# Editing a Nanobody Against a PIN Domain Protein

The target was a PIN domain protein from Terriglobia.

Target sequence: MVTYIDTNTVIFLHGGRLDRISTKAQGQIDTSDLAISPMVLLEIQMLYEKGKIKYDANRILSDLNQQIGLSVCQISMTSVVNSALAMSWTRDPGDRLITANAHANNESPLITSDRNIQDHYQNTIW

Starting nanobody, numbered sequentially along the chain: EVQLVESGGGLVQAGGSLRLSCVASGIILENKRLAWYRQPPGNERDWVATIGSSSTNYADSVKGRFTVSRDNAKNTLYLQMNSLEPEDTATYYCWDFFRRIWGQGTLVTVSS

Computed backbone of the complex, before any changes:
Amino acid sequence: MVTYIDTNTVIFLHGGRLDRISTKAQGQIDTSDLAISPMVLLEIQMLYEKGKIKYDANRILSDLNQQIGLSVCQISMTSVVNSALAMSWTRDPGDRLITANAHANNESPLITSDRNIQDHYQNTIW
Amino acid sequence: EVQLVESGGGLVQAGGSLRLSCVASGIILENKRLAWYRQPPGNERDWVATIGSSSTNYADSVKGRFTVSRDNAKNTLYLQMNSLEPEDTATYYCWDFFRRIWGQGTLVTVSS
Repeated sequence: MVTYIDTNTVIFLHGGRLDRISTKAQGQIDTSDLAISPMVLLEIQMLYEKGKIKYDANRILSDLNQQIGLSVCQISMTSVVNSALAMSWTRDPGDRLITANAHANNESPLITSDRNIQDHYQNTIW
Repeated sequence: EVQLVESGGGLVQAGGSLRLSCVASGIILENKRLAWYRQPPGNERDWVATIGSSSTNYADSVKGRFTVSRDNAKNTLYLQMNSLEPEDTATYYCWDFFRRIWGQGTLVTVSS
């Protein structure tokens, strides 16, 4: 079973900040294969460019791929966007594409602390 | 207290095989992700392989020669090393990323 994780969770995992991740999410992370939407990579890179984090997206992905097997989802952007078309509950393109990516993958679990996503995507974990 | 203990290292000739074990106590390994690293003499630790819930990943230098597996009944992670080369000489460690725990290591020496 593959579990999808959001941008903040990737950053916390990379930085060793498991104390910032809920107990429920930690349990799911510990026992699932993990993947991210390509949009998560873009968000990480933008945070790096703003000086908010120390390492760029390629470094973080390489580290976590080796350390925990983190992968990037390979489904088509068209499939993801088709799932996103009905998600009018958010105007944030990042949140929308990240949620739609999990949805387009057989409604896979999504780890996120974002309450708007939690309220509208049934398979969130936090 | 969670602990990881490696064993199975030793001296082996090039072309030979060796199986390393990593026994866990204080946690149940089933479905959990674990990794093997190795530290060649005088160098930093290099990633070797990772096993997750249903996937495995290998460093290019060992792909096709090394296989990671687990035995849930024995709470043990294995690294089967085939076609060993002198460059595989290192202390091998198992690693639990989530709990930030290293084992103590087991030395593998591959002679020509």

All structures, and all judgments of whether an edit helped, hurt or left binding unchanged, were computed rather than measured.

## Step 1: G52E

G52E was predicted to bind far more weakly than the starting design. The binder's Gly52, in CDR2, only grazed target Asp33, and with glutamate there the complex could not be modelled reliably. Glycine fits where no side chain can, so a long acidic replacement may have crowded the interface or been repelled by the aspartate.

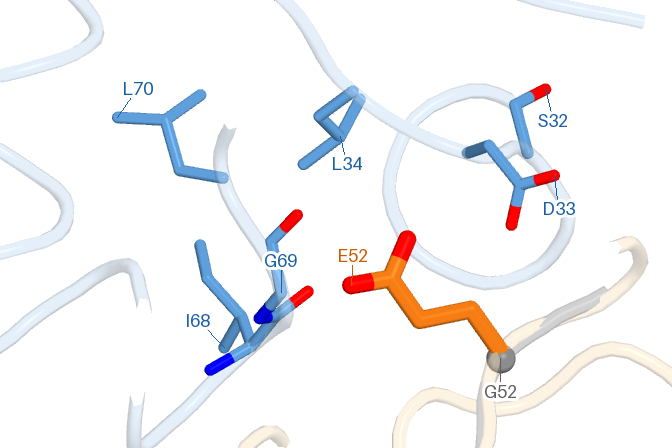
G52E is overlaid on the earlier pose near target Ser32, Asp33 and Ile68, with the old side chain gray, the new one orange and target residues blue, as in all close-ups. Only one of the repeated predictions is pictured each time, with dashes for its possible hydrogen bonds; the description keeps to bonds found in a majority of the models.

## Step 2: S53M+F97L+F98S

S53M+F97L+F98S scored far below the current lead, still the starting design. In the binder's CDR3, Phe97 had rested against target Leu13, Leu64, Gln67 and Ile68, and Phe98 against Leu18, Gln26, Ile29 and Asp30. Ser53, in CDR2, had touched target Ser32 and hydrogen-bonded through its backbone to Asp33. The variant had no dependable pose. Removing both rings from a largely hydrophobic helical surface was a plausible cause, although the edits were not tested separately.

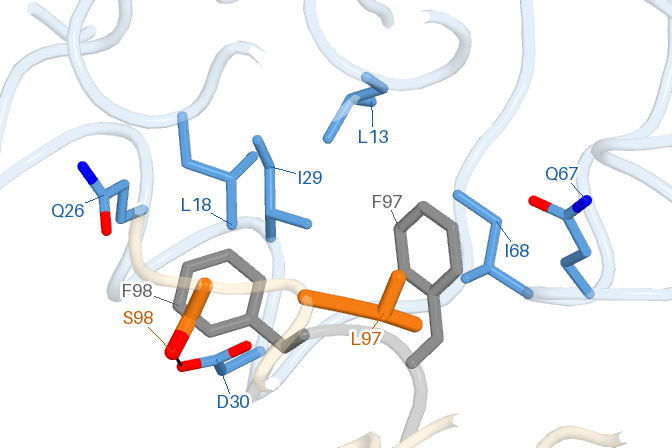
F98S and F97L are shown with target Leu13, Leu18, Ile29 and Ile68.

## Step 3: S55Q+F97V+F98L

S55Q+F97V+F98L was predicted to be severely damaging, and the binder's placement became uncertain. Valine and leucine kept CDR3 hydrophobic, but they offer less surface than phenylalanine, so greasiness alone may not have been enough. In CDR2, the longer glutamine may also have overshot the hydrogen bond that Ser55 made to target Asp33.

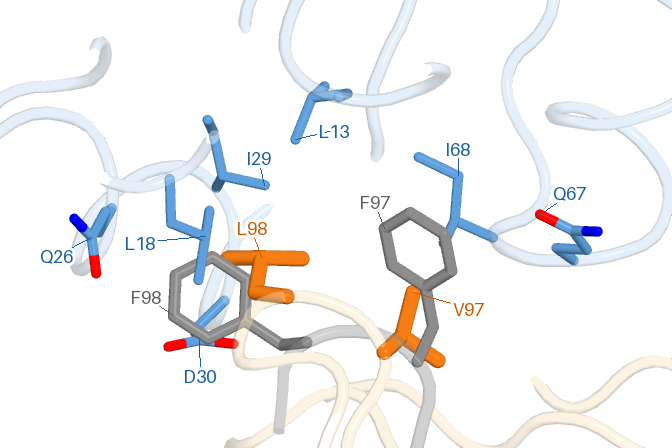
F98L and F97V are shown with target Leu13, Leu18, Ile29 and Ile68.

## Step 4: E30S+F97L+R100Q

With E30S+F97L+R100Q, predicted binding was much weaker. The binder's Glu30, in CDR1, had no lasting contact with the target, while Arg100, in CDR3, had hydrogen-bonded to the backbone of target Leu13. No trustworthy complex emerged. That bond and the Phe97 ring both engaged Leu13, so either loss could have loosened the same part of the interface.

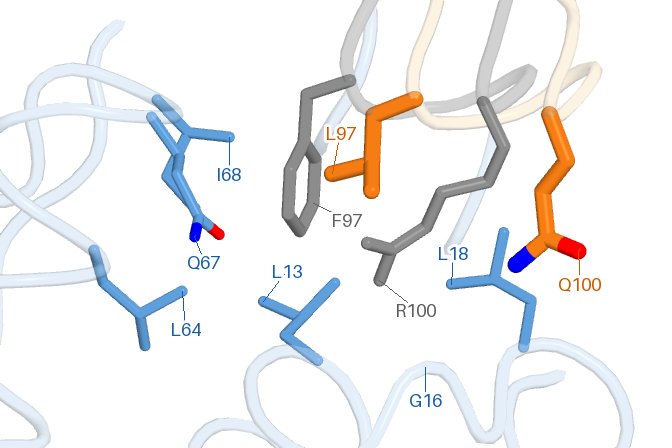
F97L and R100Q are shown with target Leu13, Leu64, Gln67 and Ile68.

## Step 5: K32Y+T50H+F98Q

K32Y+T50H+F98Q scored below the current lead. The binder's Lys32, in CDR1, had lain against target Asp30. Thr50, in CDR2, had hydrogen-bonded to the backbone of target Gln66 and touched Ile68. The new contacts could not be read with confidence. The edits removed a positive charge beside an acid, added bulk at position 50 and put a polar amide in place of the Phe98 ring, any of which could have contributed.

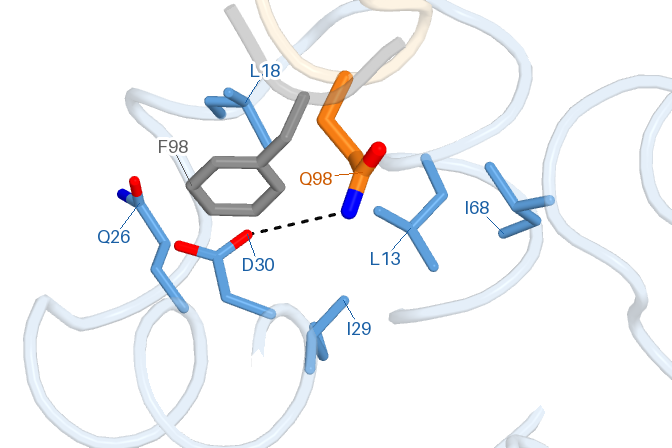
F98Q is shown with target Leu18, Gln26, Ile29 and Asp30.

## Step 6: R33K+F97T+F98Y

R33K+F97T+F98Y was predicted to bind much more weakly, and its orientation was unresolved. The binder's Arg33, in CDR1, had hydrogen-bonded to the backbones of target Ile29, Ser32 and Ile68 and leaned on Leu34 and Ile68. Lysine keeps the charge but lacks arginine's broad hydrogen-bonding head. Tyrosine kept a ring at position 98, yet it came with a small, polar threonine at 97, so its own effect remained unknown.

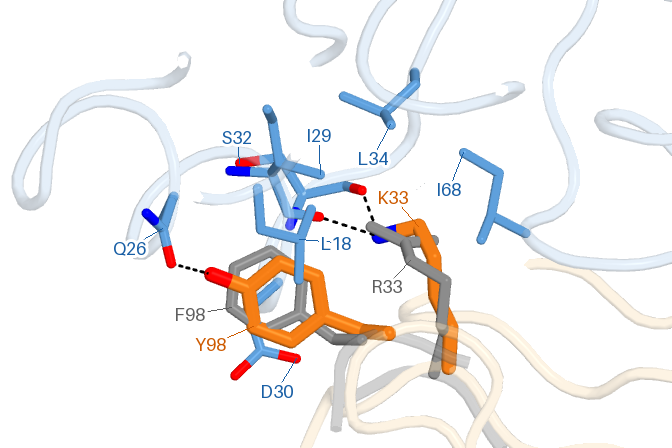
R33K and F98Y are shown with target Ile29, Asp30, Ser32 and Ile68.

## Step 7: N31K+R100Q

N31K+R100Q was predicted to bind more tightly and became the current lead, carrying both edits forward. The binder's Asn31, in CDR1, had only brushed target Asp30 and Thr31, whereas Lys31 settled against Thr31. Gln100 gave up the arginine's hydrogen bond to target Leu13 and made no persistent contact.

Lysine's long aliphatic stem may have provided better packing, but neither edit was tested alone. The Arg100 bond was evidently dispensable here, which made F97L the stronger suspect in step 4.

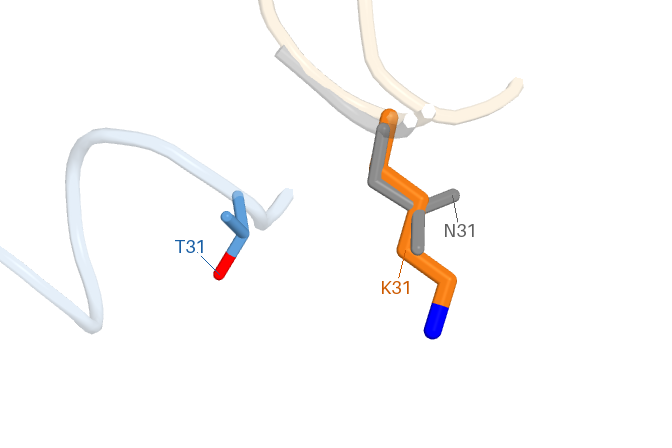
N31K is shown with target Thr31.

## Step 8: F97W+F98N

F97W+F98N scored far below the new lead. Phe97 had been touching target Leu13, Gln67 and Ile68, and Phe98 still covered the patch around Leu18 and Ile29. The variant could not be placed with any certainty. Tryptophan may have been too large for the first site, or asparagine too small and polar for the second.

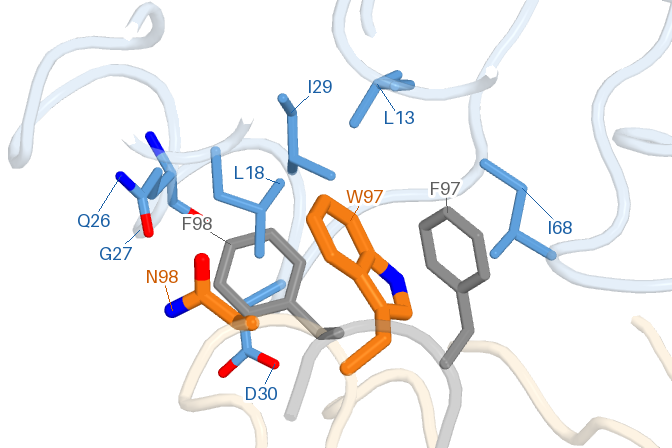
F97W and F98N are shown with target Leu13, Leu18, Ile29 and Ile68.

## Step 9: K31T+R33L+R99L

K31T+R33L+R99L was predicted to be highly damaging, even with both phenylalanines intact. The modelled complex was unreliable, but the chemical losses were clear. Leucine at binder position 33 could not donate side-chain hydrogen bonds to the target backbone, and leucine at 99, in CDR3, could not keep the arginine's salt bridge with target Asp30. Threonine also shortened the binder side chain that had reached target Thr31.

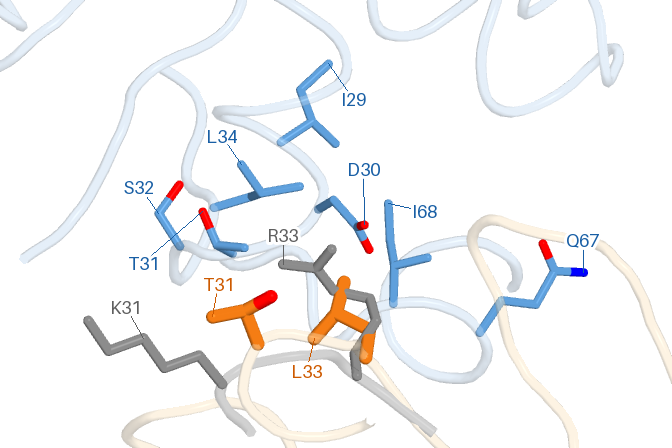
R33L and K31T are overlaid on the earlier pose beside target Ile29, Asp30, Thr31 and Ser32.

## Step 10: S54R+F97L+R99S

Predicted binding was far weaker for S54R+F97L+R99S. The binder's Ser54, in CDR2, had hydrogen-bonded to target Asp33 through both its backbone and its hydroxyl. Arginine might seem a natural partner for that acid, but it may have been too long for so close an approach. The Phe97 ring and the Arg99 salt bridge were removed too, and no credible pose remained to separate the causes.

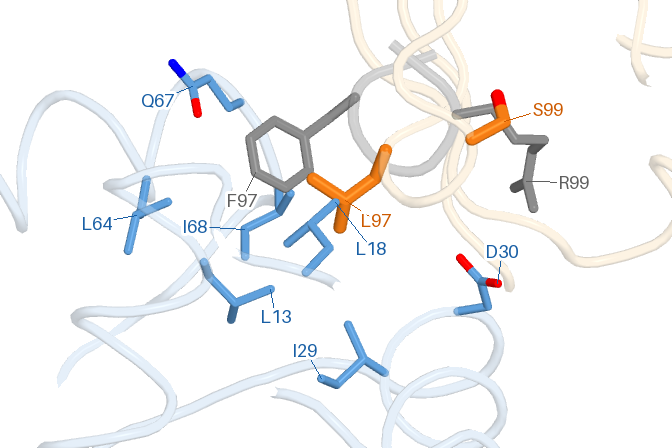
F97L and R99S are shown with target Leu13, Asp30, Gln67 and Ile68.

## Step 11: S54Y+F97M

S54Y+F97M also scored far below the current lead and gave no well-defined complex. Tyrosine retains a hydroxyl but holds it much farther from the backbone than serine does, probably out of position for target Asp33. Methionine is hydrophobic but flexible, and may have been a poor substitute for a flat ring against target Leu13 and Ile68.

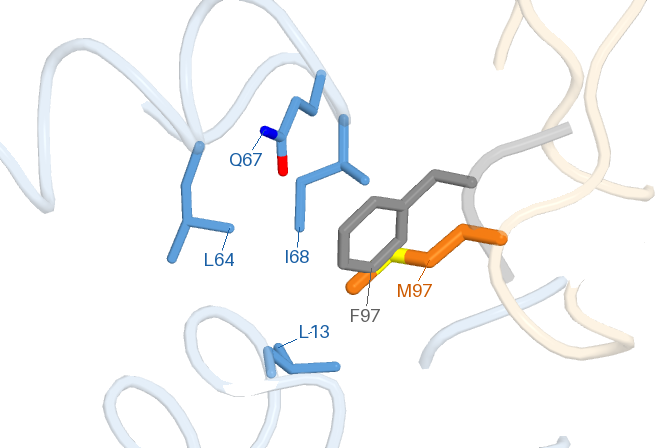
F97M is shown with target Leu13, Leu64, Gln67 and Ile68.

## Step 12: T50V+S53D+R99Y

T50V+S53D+R99Y was predicted to be advantageous, and all three edits passed into the current lead. The binder's Val50 exchanged threonine's hydrogen bond to the Gln66 backbone for nonpolar contact with target Ile68, a natural role for a similarly shaped side chain without the hydroxyl. Asp53 retained serine's contacts with target Ser32 and Asp33 and added a hydrogen bond to the backbone of Met1, although it brought a negative charge close to Asp33.

Tyr99 made no stable contact, so the arginine's salt bridge to target Asp30 disappeared. The binder's Lys32 formed one instead, and Arg33 gained hydrogen bonds to the Asp30 backbone. Elsewhere, binder Asn57 in CDR2 lost a hydrogen bond to target Asn65. The gains apparently outweighed the costs, but no single edit could be credited.

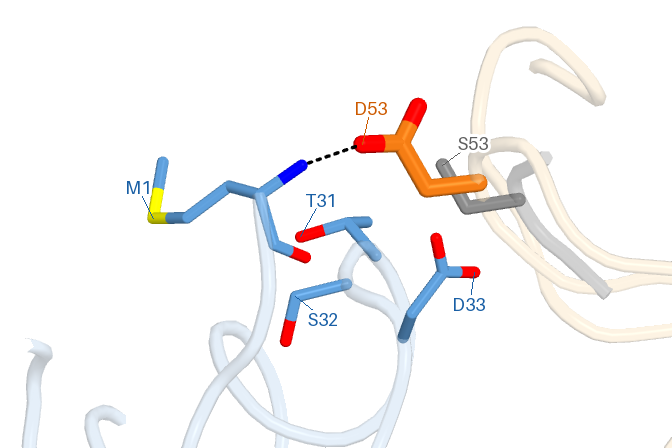
S53D is shown with target Met1, Thr31, Ser32 and Asp33.

## Step 13: W95L

W95L was predicted to bind far more weakly than the current lead. The binder's Trp95, at the base of CDR3, had rested against target Gln67, and with leucine the binding mode was no longer clear. That modest contact hardly explained so large an effect. The indole may also have supported the shape of the loop carrying Phe97 and Phe98.

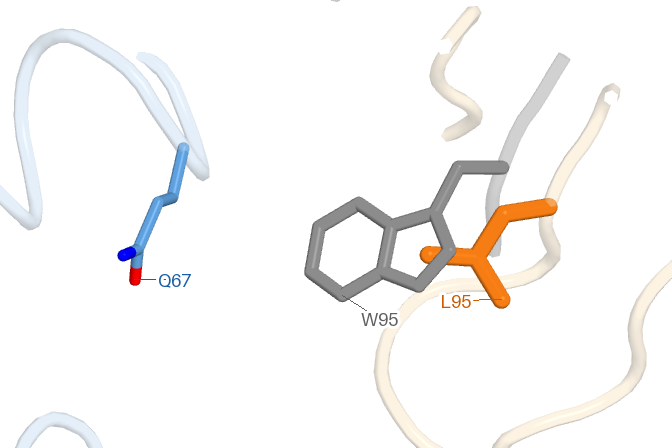
W95L is shown with target Gln67.

## Step 14: R33N

R33N scored above the current lead and replaced it. Like the arginine, the binder's Asn33 hydrogen-bonded to the backbones of target Ile29 and Ser32, kept a backbone-to-backbone bond with Asp30 and touched Ile68. It gave up the side-chain bonds to the Asp30 and Ile68 backbones and the contact with Leu34. Meanwhile, binder Val50 reached target Gly69, Asn57 regained its bond to Asn65, and Trp95 drew away from Gln67.

This lone edit showed that position 33 needed neither length nor charge in this design. A compact amide may have satisfied the target backbone while letting neighboring residues settle better. Leucine in step 9 lacked such a donor, while lysine in step 6 had one but was accompanied by edits to both phenylalanines.

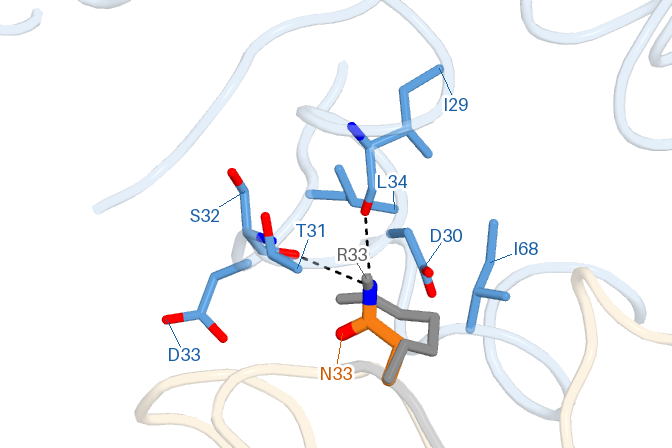
R33N is shown with target Ile29, Asp30, Ser32, Leu34 and Ile68.

## Step 15: E30Q+G52R+D53M

E30Q+G52R+D53M was predicted to be very damaging, leaving the binder without a convincing position. Its Glu30 had only skimmed target Thr31, and methionine at 53 could not reproduce the aspartate's hydrogen bond to target Met1. Position 52 had now fared badly with both a negative and a positive side chain near target Asp33. That suggested limited room more than a charge preference, although only G52E was tested alone.

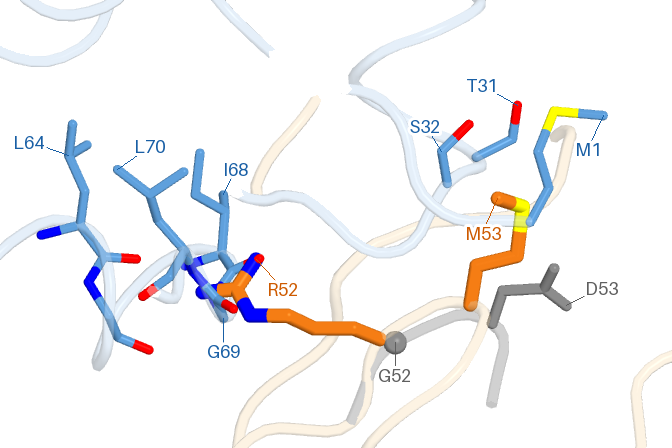
G52R and D53M are overlaid on the earlier pose near target Met1, Ser32, Asn65 and Ile68.

## Step 16: N57D+F97L

N57D+F97L scored far below the current lead, and its pose was indeterminate. Aspartate removed the amide donor from binder Asn57, which had hydrogen-bonded to target Asn65, and introduced a charge. Leucine again displaced the ring that lay against target Leu13, Leu64, Gln67 and Ile68. Every variant containing F97L had done poorly whatever accompanied it, which implicated that edit without isolating it.

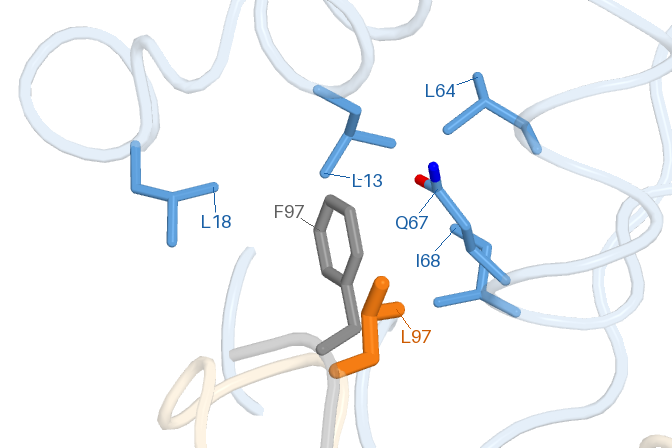
F97L is overlaid on the earlier pose with target Leu13, Leu64, Gln67 and Ile68.

## The final design

The best design came from step 14 and carried N31K+R33N+T50V+S53D+R99Y+R100Q. It was predicted to bind far more tightly than the starting nanobody, with a confidently modelled interface.

Final sequence: EVQLVESGGGLVQAGGSLRLSCVASGIILEKKNLAWYRQPPGNERDWVAVIGDSSTNYADSVKGRFTVSRDNAKNTLYLQMNSLEPEDTATYYCWDFFYQIWGQGTLVTVSS

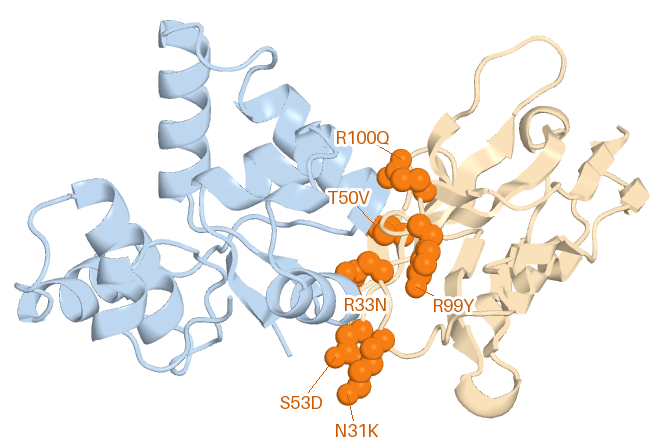
The whole final complex is shown with the target pale blue, the binder pale orange and the side chains that differ from the start as orange spheres.

## What this target wants from a binder

The predictions favored phenylalanines at binder positions 97 and 98, covering the helical surface around target Leu13, Leu18, Ile29, Leu64 and Ile68. Every replacement fared poorly, though always alongside other edits. Trp95 was best retained, possibly to support that loop.

In CDR1, they favored a compact hydrogen-bond donor, Asn33, facing the backbone of target Ile29 and Ser32. The best design also placed Lys31 against target Thr31 and paired Lys32 with target Asp30. With those lysines present, the arginines at 99 and 100 were dispensable.

In CDR2, the favored design kept glycine at 52 and short polar residues, Asp53, Ser54 and Ser55, around target Asp33. The binder's small hydrophobic Val50 met target Ile68 and Gly69, and its neutral Asn57 met Asn65. Framework Trp47, never edited, lay against target Gln66 and hydrogen-bonded to its backbone.

The predictions argued against long or bulky side chains at binder positions 52 to 55, against removing the hydrogen-bond donor at 33, and against disturbing the aromatic residues at 95, 97 and 98.